Student: An arginine on a loop of the target meets both a helix and the tail of this 73-residue minibinder. The target is a bacterial EndoU nuclease domain-containing protein from Micavibrio.

Target sequence: MAISEQTAKPISPEPSIRPDFNEAGHISSQRRTHILYGDATGGGHLYGVGKPCKSEFPKYWDEQTVIKKIELIAANDNLNWEQQRNGYYVTEQKVGTINVRVVKGRDGEQVITAYPTNVPRNPCPANDNY

Starting binder: NDDMVEYARRMLRLQRMLRMLNALGRRVDEFERRNGGARELAERMRERIREMKWRVRNQQMDLLQEYFGFPYN

A model of the two together, with the target as the first chain:
Amino acid sequence: MAISEQTAKPISPEPSIRPDFNEAGHISSQRRTHILYGDATGGGHLYGVGKPCKSEFPKYWDEQTVIKKIELIAANDNLNWEQQRNGYYVTEQKVGTINVRVVKGRDGEQVITAYPTNVPRNPCPANDNY
Amino acid sequence: NDDMVEYARRMLRLQRMLRMLNALGRRVDEFERRNGGARELAERMRERIREMKWRVRNQQMDLLQEYFGFPYN
Repeated sequence: MAISEQTAKPISPEPSIRPDFNEAGHISSQRRTHILYGDATGGGHLYGVGKPCKSEFPKYWDEQTVIKKIELIAANDNLNWEQQRNGYYVTEQKVGTINVRVVKGRDGEQVITAYPTNVPRNPCPANDNY
Repeated sequence: NDDMVEYARRMLRLQRMLRMLNALGRRVDEFERRNGGARELAERMRERIREMKWRVRNQQMDLLQEYFGFPYN
């Protein structure tokens, strides 16, 4: 049952609001959109989005899988979080065969972005043609 | 302060690495022209160069995020 995304199931015993994956508070809806599909500032790492010069998560990681894996990393304060000079916190964690880099803001709580680092990037226009 | 000097030093090093990789690609092209039977070897060398270039690109983007907070990735 834990992986089901079916909404109000008939067997739910009372009218309760089941929080979505982001109820834990680390990935806002804007940051989810940035990571998966991209926005004016960048992002777009879901398989098949096809943005130039971007790495993509594996094909078998659908939207919910990507966000769940990032949330599990972001929620674990015992990982090796290194603070950068701009105050952001960064870790890189292996998830299966994929190295996932997660960046948190200065509060050490909210995810800014996340992306795979040990896979090819989509073609970058100028440097792919030397 | 000295943060921008350090950023410039690190970014220039990464740009130099890309220039060196591009030069290596040109050497692979010349090698293939002079050795008509070397197509498969030249393609393997090109694939390796492409991998090294995207690893440098990872570092460039991480550096921009670190110093300017811009979440391009």

Tutor: That is target Arg121, which hydrogen-bonds to binder Asn58 and Asn73. Every structure and binding outcome here comes from computation, not experiment.

Student: What about D62Y with P71N? Binder Asp62, on helix 2, salt-bridges target Arg101 and hydrogen-bonds to Tyr115, while tail residue Pro71 touches target His34 and Ile112.

Tutor: This mutant is predicted to improve binding and becomes the reference, the design that edits build on and are compared with. Tyr62 rests against target Arg101 and Tyr115, and Asn71 against target Thr113. Aromatic packing may repay the lost salt bridge, though neither edit is isolated.

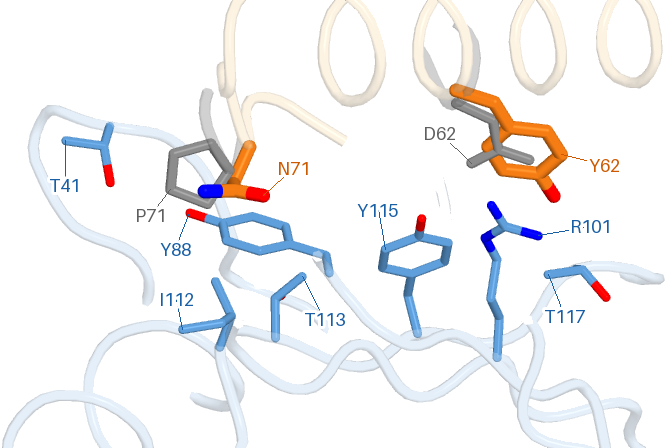
D62Y and P71N near target Arg101, Ile112 and Tyr115, with old side chains gray, new ones orange and target residues blue. Throughout, dashed lines are the polar contacts of just the one model drawn; a bond that most other predictions lack is treated as absent in the text.

Student: And Q65V with Y72Q? The backbones of binder Gln65 and Tyr72 hydrogen-bond to target Asn86 and Lys54, respectively, and Tyr72 touches target Thr41.

Tutor: They are predicted to be very damaging, leaving no reliable pose. Valine suits helices poorly and glutamine lacks tyrosine's ring, so either could be responsible.

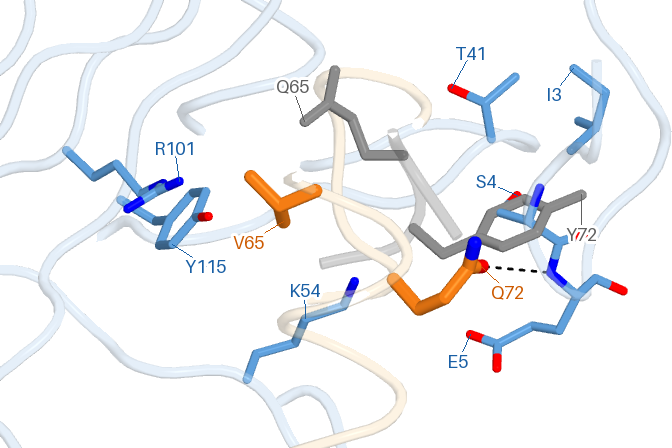
Q65V and Y72Q with target Thr41, Lys54 and Arg101.

Student: How do N22Y and N58Q fare? Asn22, on helix 1, touches target Tyr130. Asn58, on helix 2, hydrogen-bonds to target Arg121 and the Thr117 backbone.

Tutor: The mutant underperforms badly in silico and cannot be placed confidently. Glutamine's extra carbon may misalign those hydrogen bonds.

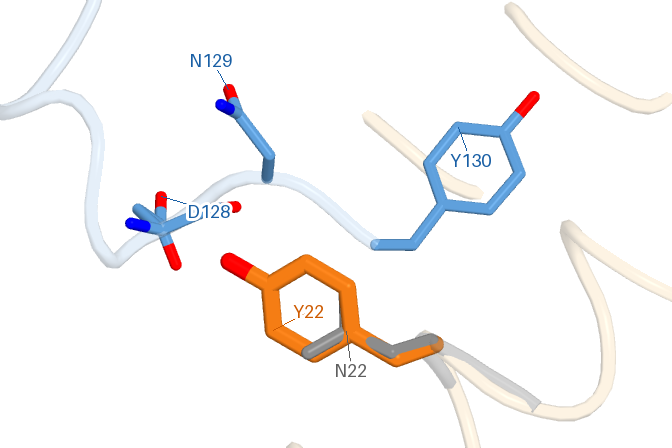
N22Y, overlaid on the reference pose, beside target Tyr130.

Student: Consider D3E, Q65L and Y67H. Binder Asp3 salt-bridges target Arg85, Tyr67 leans on that arginine, and Gln65 contacts target Asn86.

Tutor: Together they are predicted to weaken binding greatly. No dependable complex emerges, though disturbing both partners of Arg85 might contribute.

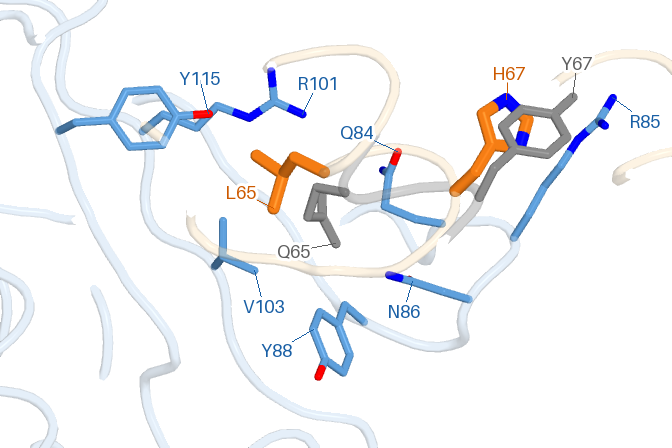
Q65L and Y67H near target Gln84, Arg85 and Asn86.

Student: What of E51R, M61F and N73D? Binder Glu51 has no steady contact, Met61 grazes target Arg121, and Asn73 touches target Gly43, His45, Lys54, Tyr115 and Arg121.

Tutor: The combination is predicted to be advantageous and becomes the reference. Phe61 settles against target Cys53 and Arg121, Asp73 salt-bridges target Lys54 and Arg121, and Arg51 finds no steady partner. Fuller packing and an acid among positive charges could both help.

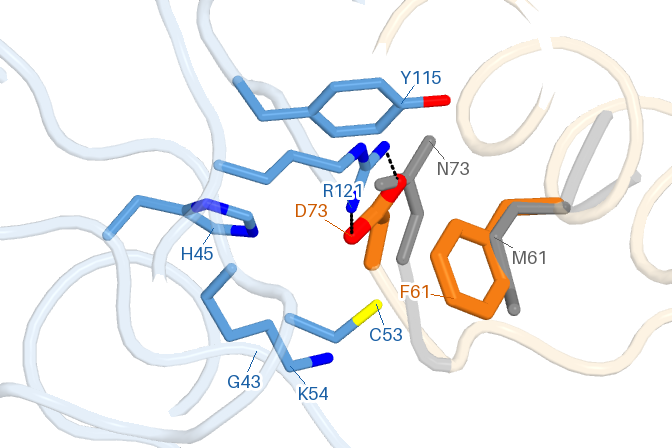
M61F and N73D near target Cys53, Lys54 and Arg121.

Student: Suppose F61E and Y62E replace the rings lying against target Cys53, Arg121, Arg101 and Tyr115?

Tutor: That is predicted to impair binding severely, with no credible pose. Glutamates probably cannot replace the rings' packing, despite the nearby arginines.

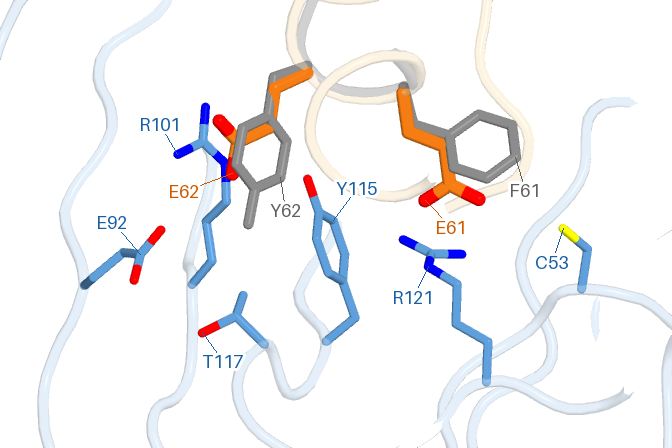
F61E and Y62E, overlaid on the reference pose, near target Arg101 and Arg121.

Student: And N22F with N58F, where the asparagines meet target Tyr130, Thr117 and Arg121?

Tutor: This pair underperforms by a wide margin in silico, and its placement is uncertain. Phenylalanine cannot make Asn58's side-chain hydrogen bonds, a plausible cause.

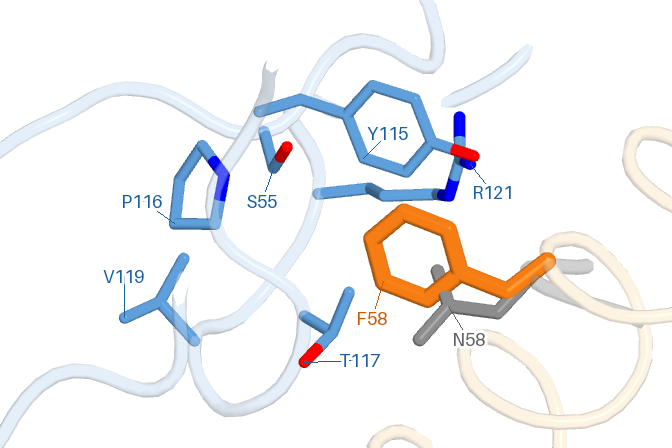
N58F near target Thr117 and Arg121.

Student: What happens with D3N, R26I and F61R? Binder Asp3 pairs with target Arg85, Arg26 touches target Tyr130, and Phe61 meets target Cys53 and Arg121.

Tutor: They are predicted to be highly damaging, and no trustworthy arrangement appears. An arginine at 61 might repel target Arg121.

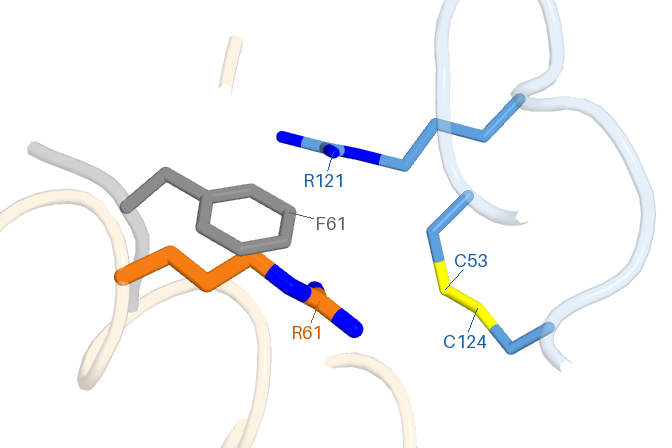
F61R beside target Cys53, Arg121 and Cys124.

Student: How about R50Y and W54L on helix 2? Arg50 brushes target Pro120, while Trp54 covers target Asn118, Val119, Pro120 and Arg121.

Tutor: They are predicted to weaken binding. Tyr50 rests on target Pro120, but Leu54 keeps only target Asn118 and Arg121. Leucine is probably too small to span this loop.

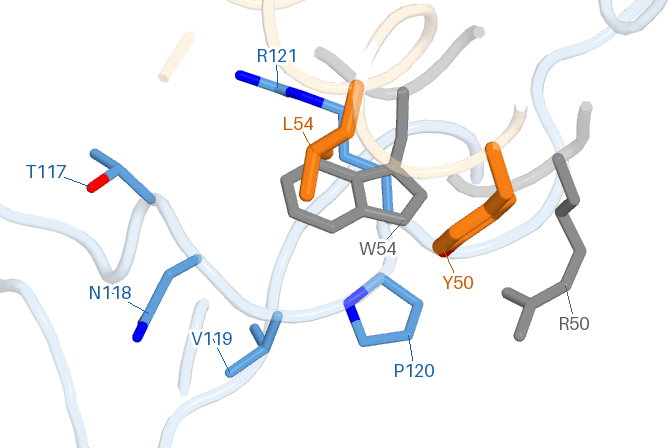
R50Y and W54L along target Thr117 through Arg121.

Student: And W54M, R57N and N58I? Binder Trp54 and Asn58 hold that same loop, while Arg57 touches target Cys53 and Cys124 and salt-bridges Asp128.

Tutor: In silico, the mutant underperforms heavily, without a convincing pose. Packing, charge pairing and hydrogen bonding may all suffer.

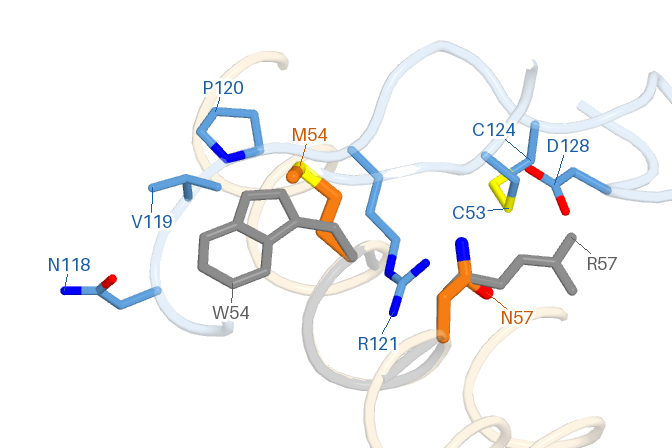
W54M and R57N, overlaid on the reference pose, near target Pro120, Cys124 and Asp128.

Student: Take Y62L with D73A. Binder Tyr62 lies against target Arg101 and Tyr115, and Asp73 contacts target His34, His45, Lys54, Thr113, Tyr115 and Arg121.

Tutor: These edits are predicted to impair binding greatly, leaving the complex unresolved. Alanine cannot form salt bridges, which may matter alongside the lost ring.

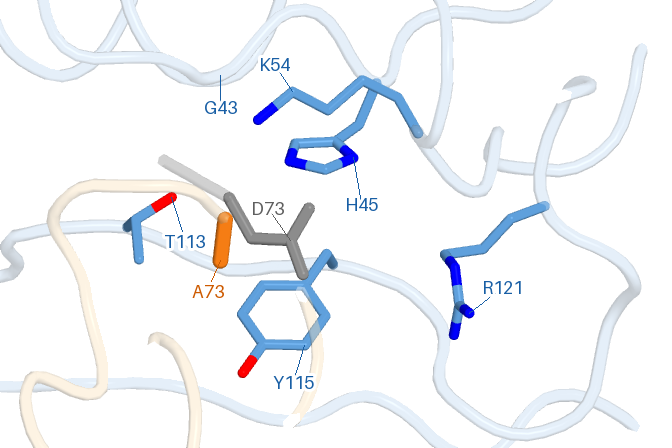
D73A near target His45, Lys54 and Arg121.

Student: What about N58S and N71A? Binder Asn58 bridges target Thr117 and Arg121, and Asn71 now touches target His34 and Ile112.

Tutor: The pair is predicted to be severely damaging, with no well-defined pose. Serine may be too short for Asn58's bridge, although N71A could contribute.

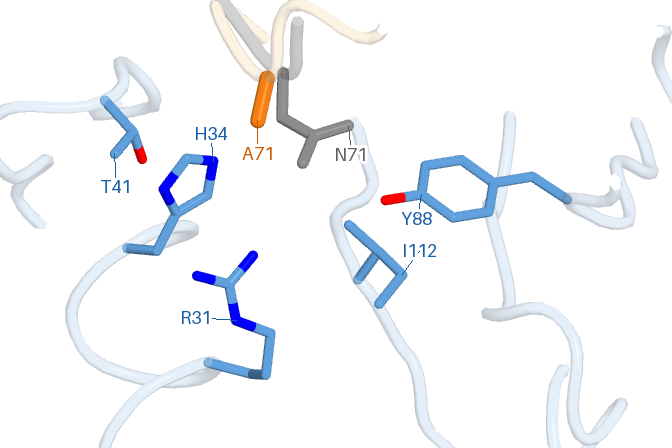
N71A near target His34 and Ile112.

Student: And F61D with D73T? Binder Phe61 sits against target Cys53 and Arg121, while Asp73 salt-bridges target Lys54 and Arg121.

Tutor: They are predicted to weaken binding sharply. Asp61 gains a salt bridge to target Arg121, but the ring's packing disappears and Thr73 lacks the tail's salt bridges. Moving the acid apparently does not compensate.

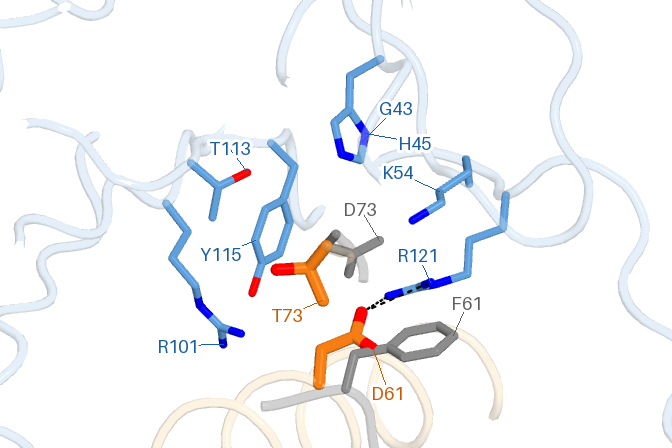
F61D and D73T near target Lys54, Tyr115 and Arg121.

Student: How do D3L and N22Q do on helix 1? Asp3 salt-bridges target Arg85, and Asn22 touches target Tyr130.

Tutor: They are predicted to be tolerated, with about the same result, so the reference stays. Both new side chains lie against the same partners, suggesting that this salt bridge is dispensable.

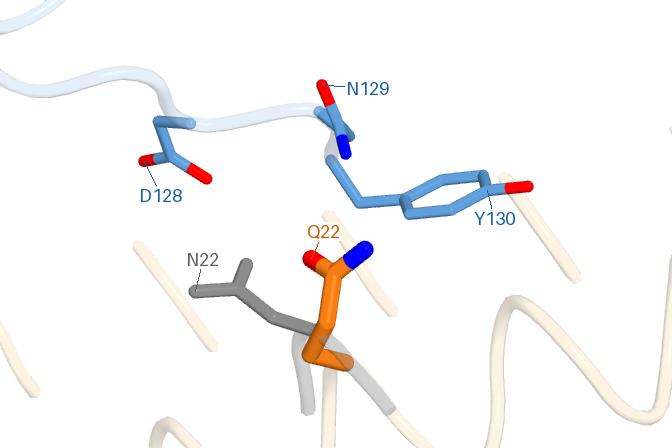
N22Q beside target Asn129 and Tyr130.

Student: What of Q65M and E66D? Binder Gln65 contacts target Asn86 and Val103, and Glu66 lies along target Gln84 and Arg85.

Tutor: This mutant greatly underperforms in silico and has no reliable placement. The contacts do not reveal why.

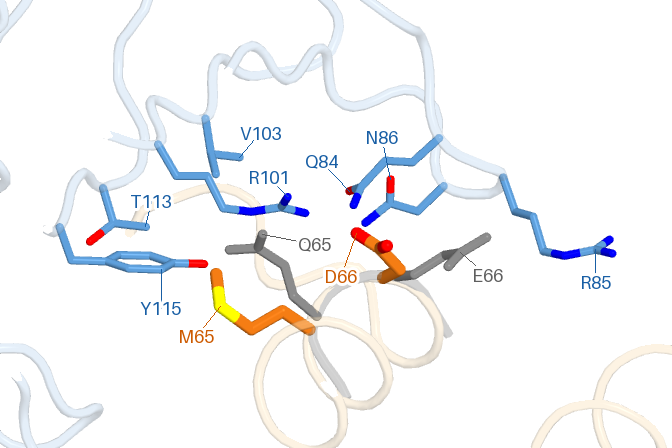
Q65M and E66D, overlaid on the reference pose, near target Arg85, Asn86 and Val103.

Student: And V5R with Y62R? Binder Val5 has no steady contact, and Tyr62 rests against target Arg101 and Tyr115.

Tutor: The mutant outperforms the reference in silico and replaces it. Arg62 salt-bridges target Glu92 and still lies against Arg101 despite their like charges. Binder Arg5 has no steady partner, and Asp73 loses its salt bridge to target Lys54. Reaching Glu92 is the likely gain, but the edits are not separated.

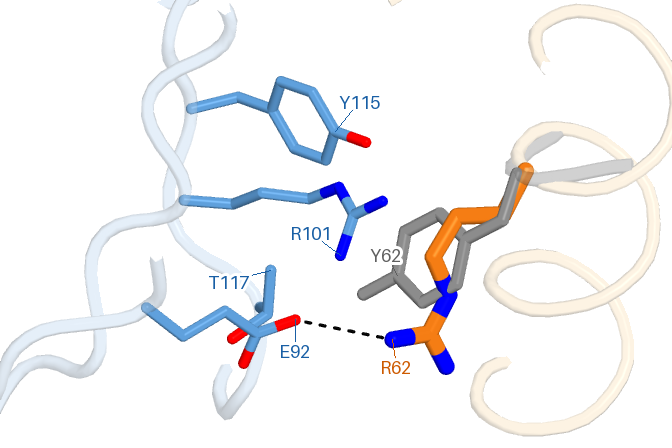
Y62R near target Glu92, Arg101 and Tyr115.

Student: Which design is best overall?

Tutor: That one, which is predicted to improve binding greatly over the start. It carries V5R, E51R, M61F, D62R, P71N and N73D.

Final binder: NDDMREYARRMLRLQRMLRMLNALGRRVDEFERRNGGARELAERMRERIRRMKWRVRNQQFRLLQEYFGFNYD

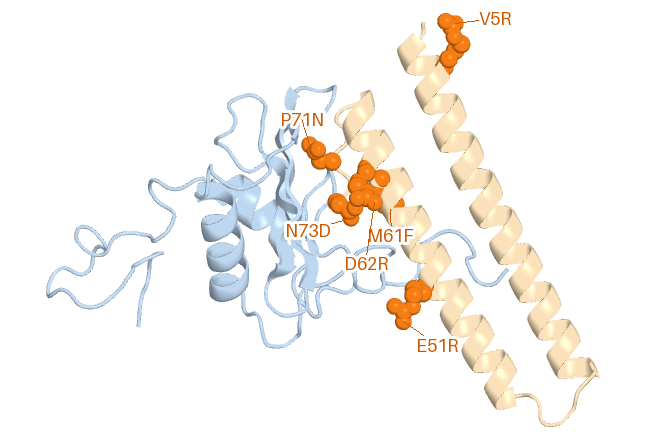
The final complex, with the target pale blue, the binder pale orange and side chains that differ from the start as orange spheres.

Student: So what does this target want from a binder?

Tutor: The predictions favor an interface carried by helix 2 and the tail. Around target Arg121, they favor a broad ring at binder position 54, asparagine's hydrogen bonds at 58, phenylalanine at 61 and an acid at 73. At 62 they favor arginine, which can both pack and reach target Glu92. Binder Arg57, Gln65 and Tyr72 seem worth keeping, while positions 3 and 22 allow some change.

They disfavor replacing Asn58, shrinking Trp54, putting a charge at 61 or removing the acid at 73. Every mutant combines edits, so each of these preferences remains an inference.